The target is the ribosomal silencing factor RsfS, a bacterial protein that keeps the two ribosomal subunits from joining. Its binding site spans a helical patch rich in aromatic residues, the neighboring strands and nearby loops.

Target sequence: MDSQKVIELAAKAADDLKAIDIQIIQIDKVSSIADWILITEGLSDVQVRSIINSIEDRLNKKANIIPLRKEGVNEGKWALLDYGDIIINVFQPNERKFYELESFWSNGTLYKYSN

Starting minibinder, 75 residues: NDDEEASEEELAPVRRLALIIAKRHEMVFGDDSLYERAEKARTRSEIRAIGYEAIEELGEGEGIARLLASLLERQ

This is the structural model for those sequences.
Amino acid sequence: MDSQKVIELAAKAADDLKAIDIQIIQIDKVSSIADWILITEGLSDVQVRSIINSIEDRLNKKANIIPLRKEGVNEGKWALLDYGDIIINVFQPNERKFYELESFWSNGTLYKYSN
Amino acid sequence: NDDEEASEEELAPVRRLALIIAKRHEMVFGDDSLYERAEKARTRSEIRAIGYEAIEELGEGEGIARLLASLLERQ
């Protein structure tokens, strides 16, 4: 399954758990770290963990993949899943505002996810 | 010249990134000294060195540190 289809599955899984302001950035022309970055928000540590679990389950079931790296999930402030070609970031609101991670790829193609 | 003092306008992008990296380091280790140094540094080379020091201590096996390191290399 190509990485664009994988990131779309991830975005849908996040949306199913009411993730806020799901942004997808294509970075393959400006970075070697991945093809796609997903950035979204959960309002609490519980919701952040639920969003992460929804994404992992969907990508395992539909794309047959598991993450190479998984960090920050227990704290639920900045949780990361790294699948190689895509990197998923789920923040709480304060952390999202502080890091402004989106701003580092102003040269990338930004998509706002909508159903 | 990265070793010369530069205006805050020139330093702001790399300073913001170094502050983010140092904050992550502080959250993991409980030591705010790298963050304070990043706030006060006046050259690009100092700011970048602080960022890389924090990344080295975090370890690039940590996915957040790996992502932040990739951003720092672009500055």
């Amino acid at each position: 399954m190509d990485s664009q289809k994988v990131i779309e599955l991830a975005a849908k899984a996040a949306d199913d758990l009411k993730a806020i302001d799901i942004q997808i950035i294509q970075i393959d022309k400006v970075s070697s770290i991945a093809d796609w970055i997903l950035i979204t928000e959960g309002l609490s540590d519980v919701q952040v963990r639920s969003i992460i679990n929804s994404i992992e389950d969907r990508l395992n079931k539909k794309a047959n993949i598991i993450p190479l790296r998984k960090e920050g999930v227990n704290e639920g402030k900045w949780a990361l899943l790294d699948y190689g070609d895509i990197i998923i970031n789920v923040f709480q609101p304060n952390e999202r505002k502080f890091y402004e991670l989106e701003s580092f790829w102003s040269n990338g193609t930004l998509y706002k996810y909508s159903n | 010249n990265d070793d010369e003092e530069a205006s805050e306008e020139e330093l702001a992008p790399v300073r913001r990134l170094a502050l983010i990296i140092a904050k992550r380091h502080e959250m993991v280790f409980g030591d705010d000294s790298l963050y304070e140094r990043a706030e006060k540094a006046r050259t690009r080379s100092e700011i970048r060195a602080i960022g890389y020091e924090a990344i080295e201590e975090l370890g690039e096996g940590e996915g957040i540190a790996r992502l932040l390191a990739s951003l720092l290399e672009r500055q």

At the start, binder helix 1 lies against the target's F98, Y99 and F104, while helix 4 runs from the target's strand residues R69, E71, W78, L80 and D82 across to F104 and W105. All structures and outcomes here come from computational prediction, and none from an assay. Each step makes one or more swaps in the reference, meaning the best binder so far.

Step 1, M27V, is computed to be strongly unfavorable. M27 in helix 1 only grazes the target's Y99, yet with valine the binder can no longer be placed reliably. A β-branched residue may suit this helix poorly, but so light a contact does not explain the size of the loss.

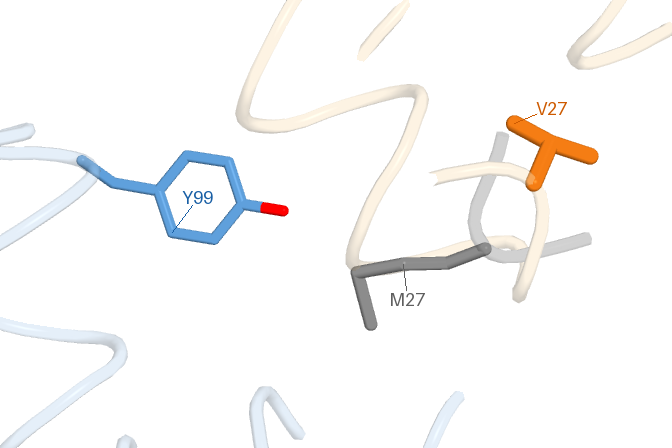
M27V laid onto the reference pose near target Y99, with the old side chain gray, the new one orange and target residues blue. Here and below, any dashes link polar atoms that lie close in one sampled model; a bond that most other predictions lack is treated as absent in the text.

Step 2, M27Q/R74L, outperforms the start in silico and becomes the reference. Q27 brushes the target's Y99 much as methionine does. In helix 4, position 74 gives up a hydrogen bond to the target's F104 backbone for light contact with V30, F104 and W105, and binder L67 leaves target L101. Leucine plausibly suits these nonpolar surroundings, though neither swap can be credited alone.

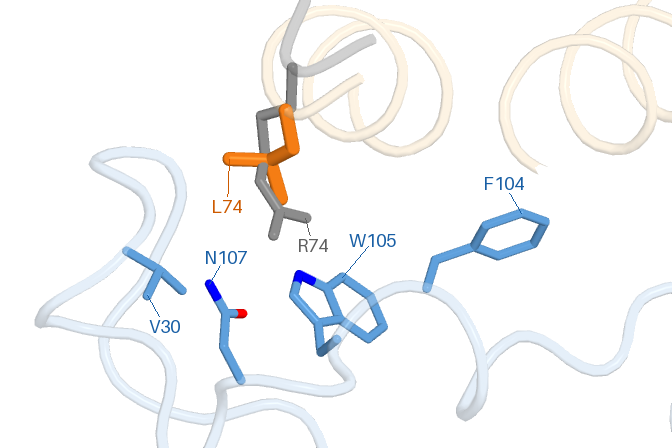
R74L beside target V30, F104, W105 and N107.

With G63E/L71F in step 3, the modelled interaction gets much weaker. In the reference, these helix 4 positions supply a backbone hydrogen bond to target E71 (G63) and packing against target F104 and W105 (L71). The variant has no dependable pose. Glutamate could be repelled by the acidic strand residues, or phenylalanine could crowd the aromatic pair.

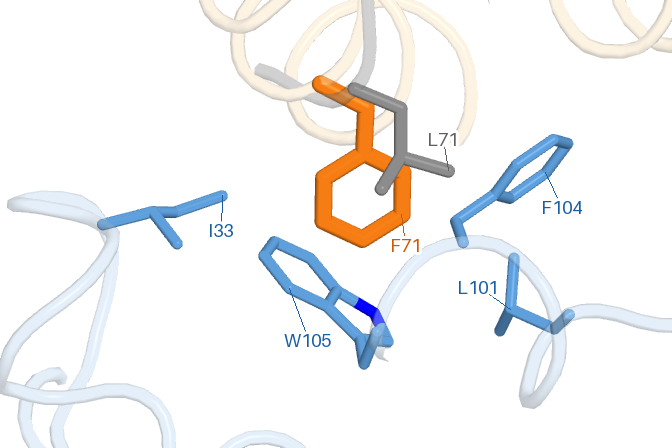
L71F among target I33, L101, F104 and W105.

Step 4, L17D/I20W, underperforms by a wide margin in silico. Both helix 1 positions still meet target F104, but W20 keeps Y99 while losing F98. Binder R24 and Q27 take up F98, and R16 loses its hold on target Y99, E100 and F104. A carboxylate against an aromatic ring is probably costly, and the bulky tryptophan may shift the helix.

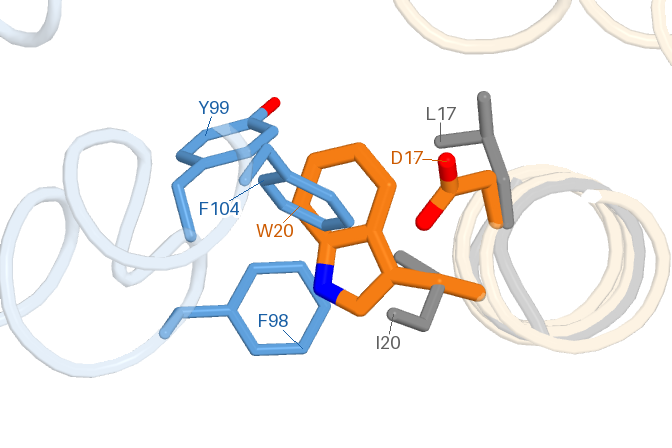
L17D/I20W with target F98, Y99 and F104, the old binder laid onto the new pose.

R16G, in step 5, is computed to be favorable and is carried forward. The helix 1 arginine hydrogen-bonds to the target's Y99 backbone and S103, pairs with E100 and rests on F104, whereas glycine merely skims F104. Elsewhere, binder R24 moves its salt bridge from target E71 to E95, R24 and Q27 settle against target F98, and binder E62 no longer crowds the like charge of E71. Removing this arginine, well connected as it is, apparently lets the rest of the interface seat better.

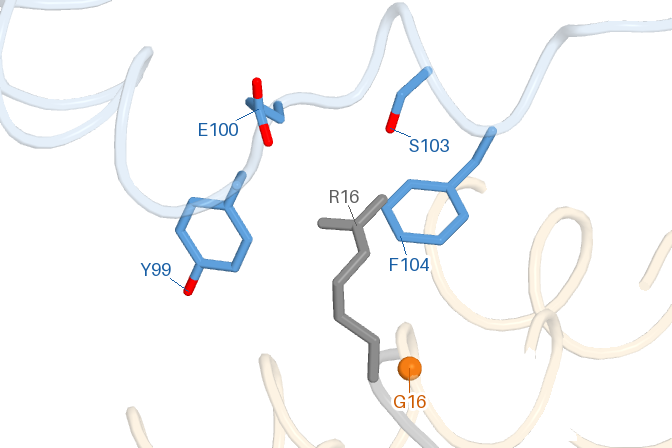
R16G with target Y99, E100, S103 and F104.

Step 6 brings R24N/L67F, and the modelled interaction weakens sharply. N24 in helix 1 stays on target F98 and hydrogen-bonds to Y99, but the E95 salt bridge is gone. In helix 4, F67 reaches beyond target W105 to I37, W78, L80, I87, N89 and L101. More contact need not mean a better fit: the ring may be too large, the lost charge may dominate, or both.

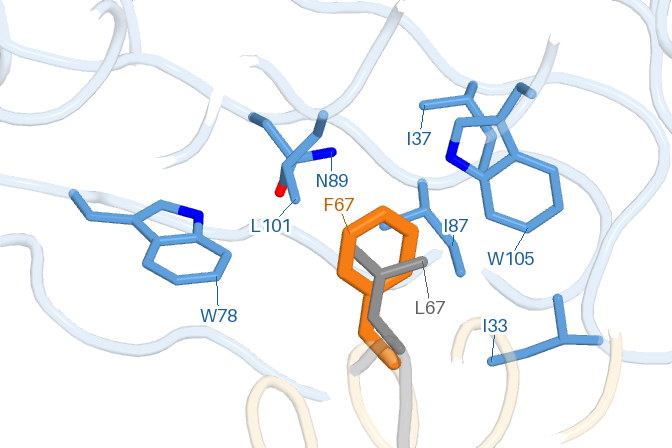
L67F amid target I33, I37, W78, I87, N89, L101 and W105.

In step 7, L68H/L74V heavily underperforms the reference in silico. The two helix 4 leucines lie against the target's tryptophans, L68 on W78 and L74 on W105. H68 finds no lasting partner, V74 only grazes target V30 and N107, and binder R24 loses its bridge to E95. Poorer nonpolar cover of the tryptophans is a likely cause, with each swap's share unknown.

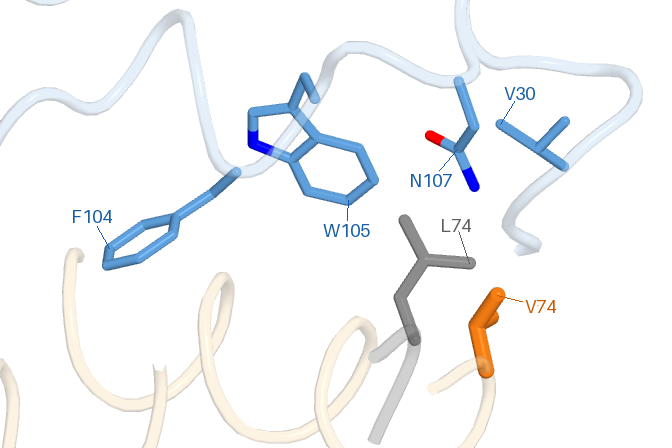
L74V near target V30, F104, W105 and N107.

Step 8, P13M/Q75F, is computed to be highly unfavorable. P13 in helix 1 scarcely reaches target F104, while the terminal Q75 leans on that residue and hydrogen-bonds to its backbone. No reliable complex is predicted for the variant. Phenylalanine cannot offer a side-chain hydrogen bond, and replacing proline may reshape helix 1, but either explanation is tentative.

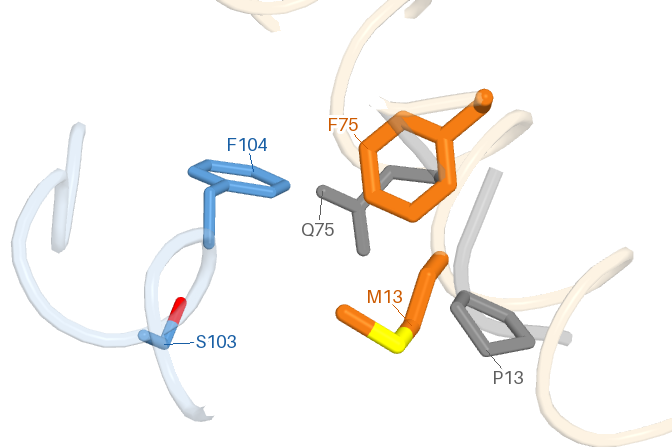
P13M/Q75F beside target S103 and F104.

L68Y, the swap in step 9, makes the modelled interaction far weaker. Tyrosine fails to keep leucine's contact with target W78, and on helix 1, R24 and Q27 let go of target E95 and F98 respectively. Together with the histidine variant, this suggests that position 68 needs an aliphatic side chain and accommodates polar rings badly.

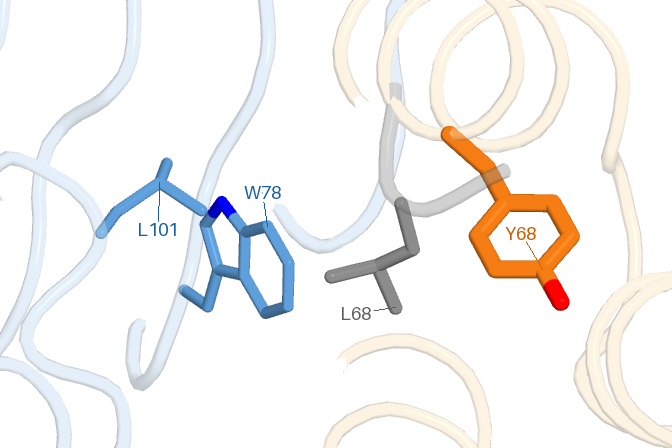
L68Y with target W78 and L101.

Step 10, Q27F/L71I, underperforms severely in silico. The reference sets Q27 against target F98 and L71 against F104 and W105, while the variant cannot be positioned with confidence. Isoleucine is as nonpolar as leucine but branches closer to the backbone, so shape may matter at 71. The large ring at 27 could equally be responsible.

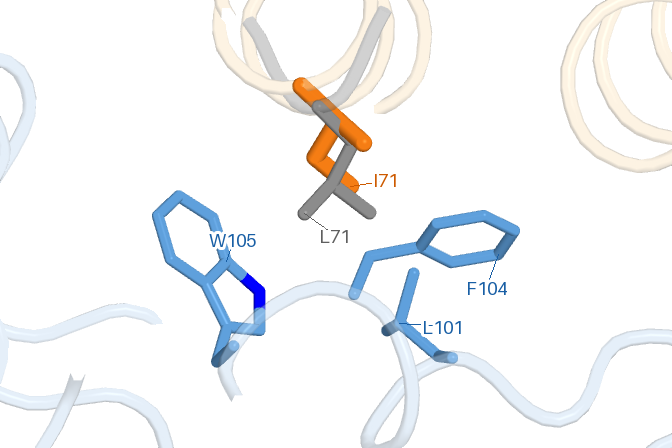
L71I next to target L101, F104 and W105.

For I20L/L71R in step 11, the computed effect is very unfavorable. I20 normally nestles among target F98, Y99 and F104, with L71 also bearing on F104, and changing both leaves no trustworthy pose. Burying arginine's charge in this nonpolar patch is a plausible penalty, although the altered branching at 20 cannot be ruled out.

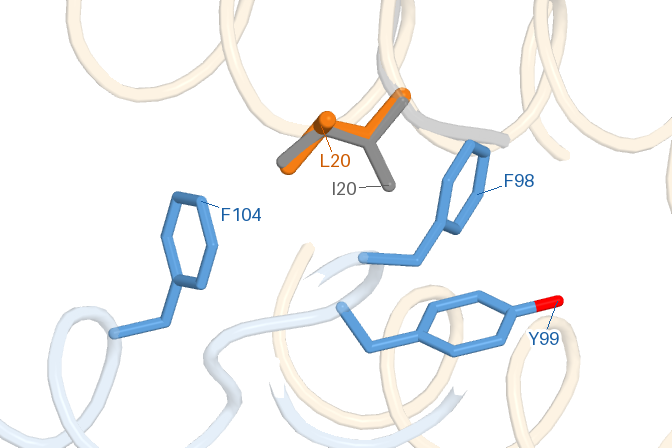
I20L laid onto the reference pose, with target F98, Y99 and F104.

The swaps in step 12 are R24Y/L74Y, and the modelled interaction becomes much weaker. Y24 abandons target E95 and F98, instead hydrogen-bonding to E71 and touching W78 and Y99. Y74 leaves target W105 for glancing contact with V30, S31 and S32, and binder E62 loses its salt bridge to target R69. The new contacts seem a poor exchange for the ion pairs and the leucine packing.

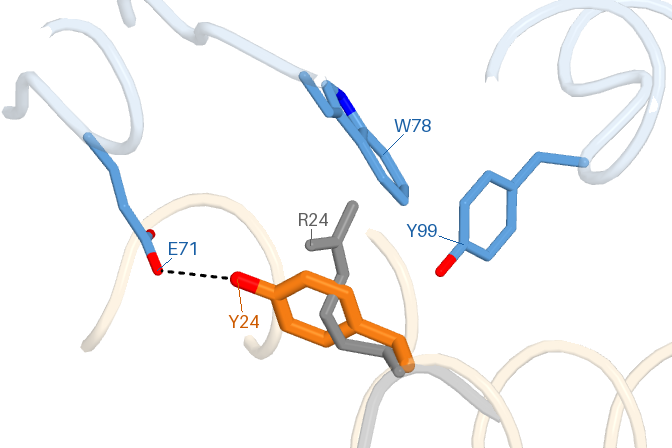
R24Y with target E71, W78 and Y99, the old binder laid onto the new pose.

Step 13, K23L/G63L, underperforms in silico. Position 23 in helix 1 rests on target F98 with either side chain. L63 keeps the backbone hydrogen bond to target E71 and adds packing against E71, L80 and D82, while binder E62 loses its packing on R69. A greasy group between carboxylates may be a mismatch, but the loss of lysine could also contribute.

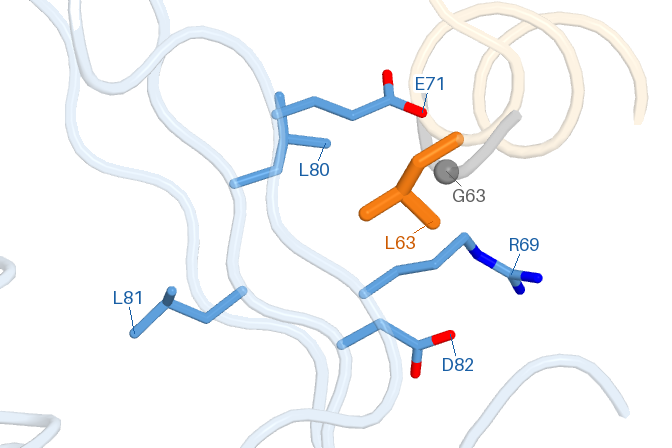
G63L beside target R69, E71, L80, L81 and D82.

In step 14, L17W/I64F is computed to be strongly unfavorable. L17 in helix 1 rests on target F104, while I64 in helix 4 lies against target W78 and L80 and makes a backbone hydrogen bond to E71. With both enlarged, the placement of the binder becomes uncertain. Either ring may be too bulky for a space that an aliphatic side chain already fills.

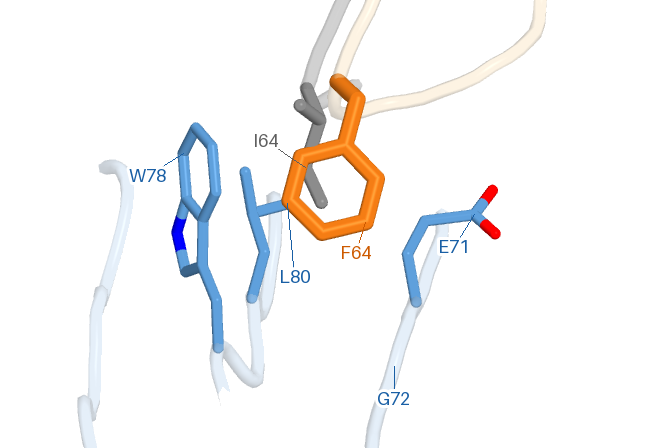
I64F with target E71, G72, W78 and L80.

With E60F/G63S in step 15, the modelled interaction gets stronger, and both swaps enter the reference. The binder's loop residue E60 has no consistent partner, whereas F60 lies against target W78. S63 retains the backbone bond to target E71, fits against L80 and D82, and hydrogen-bonds to R69 and D82. A small hydroxyl appears well matched to this charged surface, as does a ring to the tryptophan, though their contributions are not separated.

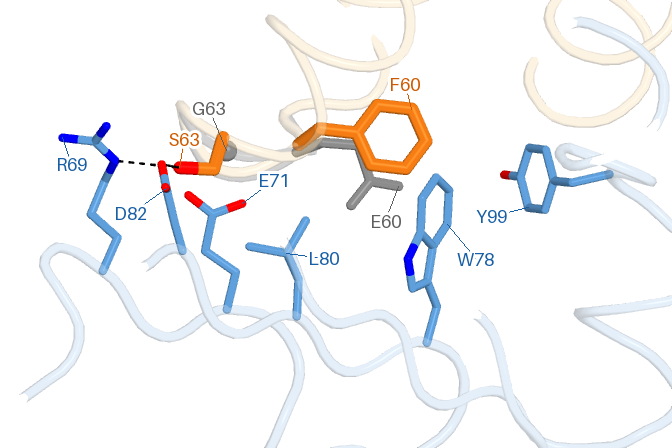
E60F/G63S with target R69, E71, W78, L80, D82 and Y99.

Step 16, G16L, is computed to be about neutral, so glycine stays. Leucine turns a glancing touch on target F104 into real packing, but binder F60 comes away from target W78, and the two changes may offset each other. Since leucine is tolerated, the earlier gain at 16 probably reflects the removal of arginine more than a need for glycine.

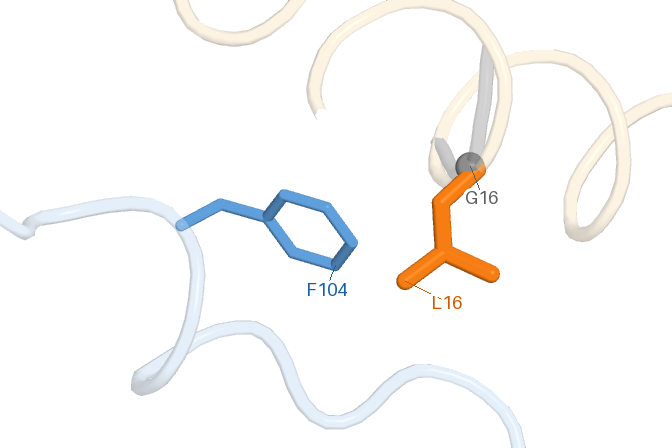
G16L beside target F104.

R24P, in step 17, greatly underperforms in silico. Proline keeps neither the salt bridge to target E95 nor the packing on F98, and binder F60 leaves target W78. Lacking a backbone amide hydrogen, proline may also distort helix 1.

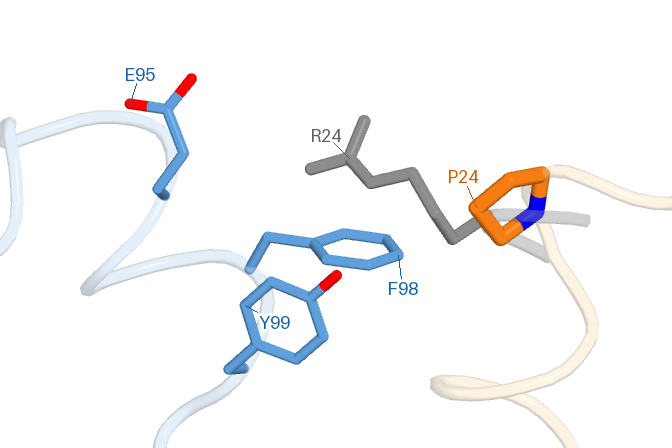
R24P near target E95, F98 and Y99.

With R66L in step 18, the modelled interaction is essentially unchanged, and the reference keeps arginine. R66 in helix 4 pairs with target D82 but also sits near the positive charge of target R69, whereas leucine rests on target I33. Binder R24 gains a hydrogen bond to target Y99, and F60 loses its contact with W78. Giving up an attraction and a repulsion together plausibly comes out even.

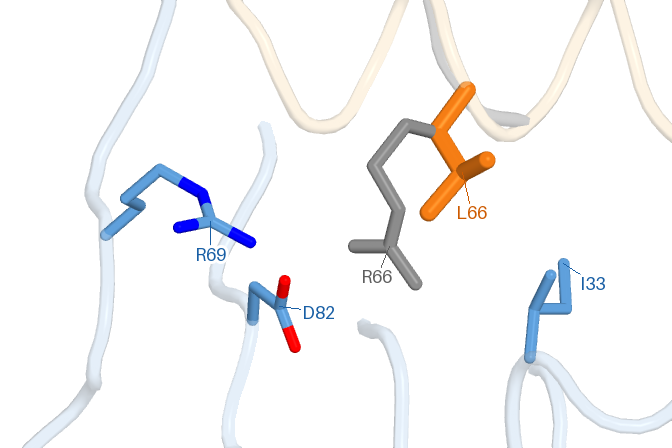
R66L with target I33, R69 and D82.

Step 19, R24I, is computed to be highly unfavorable. Isoleucine lies against target F98 and Y99 but cannot pair with E95. Every replacement tried at 24 loses that salt bridge, and each of those variants fares much worse, which suggests that packing cannot stand in for the charge.

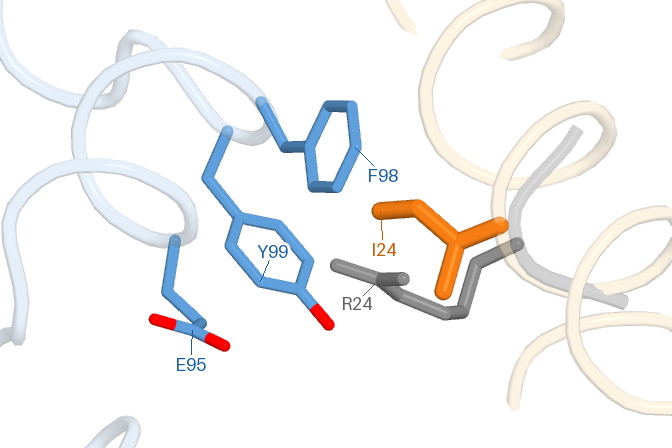
R24I near target E95, F98 and Y99.

The best design overall is the reference from step 15, which carries R16G/M27Q/E60F/G63S/R74L. It far outperforms the start in silico, and its interface is predicted with confidence.

Final sequence: NDDEEASEEELAPVRGLALIIAKRHEQVFGDDSLYERAEKARTRSEIRAIGYEAIEELGFGESIARLLASLLELQ

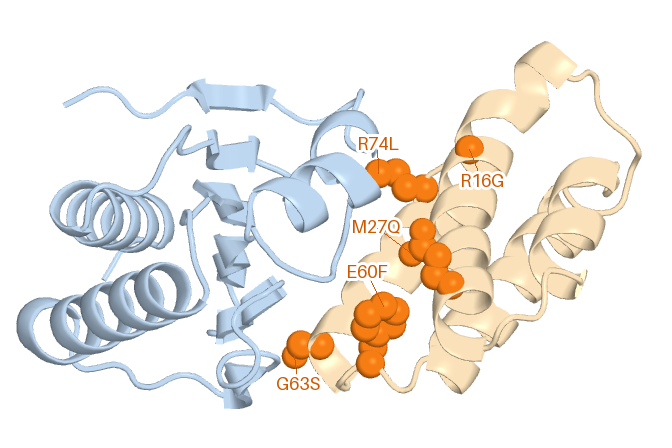
The whole final complex, with the target pale blue, the binder pale orange and the side chains that differ from the start as orange spheres.

The predictions favor a binder that covers this target's aromatic residues with medium-sized aliphatic side chains: L17 on target F104, I20 among F98, Y99 and F104, I64 and L68 on W78, and L67, L71 and L74 on W105. Around that core they favor matched polar partners, with R24 paired to target E95, E62 to R69, a small hydroxyl at 63 reaching R69 and D82, and backbone hydrogen bonds from 62 to 64 holding E71. Binder position 16 accepts glycine or leucine, 66 accepts arginine or leucine, and the contact of F60 with target W78 appears dispensable.

The predictions disfavor arginine at 16, loss of arginine at 24, valine at 27 and tyrosine at 68. Less certainly, because those swaps come in pairs, they also argue against charges or large rings in the aliphatic core and against glutamate or leucine at 63.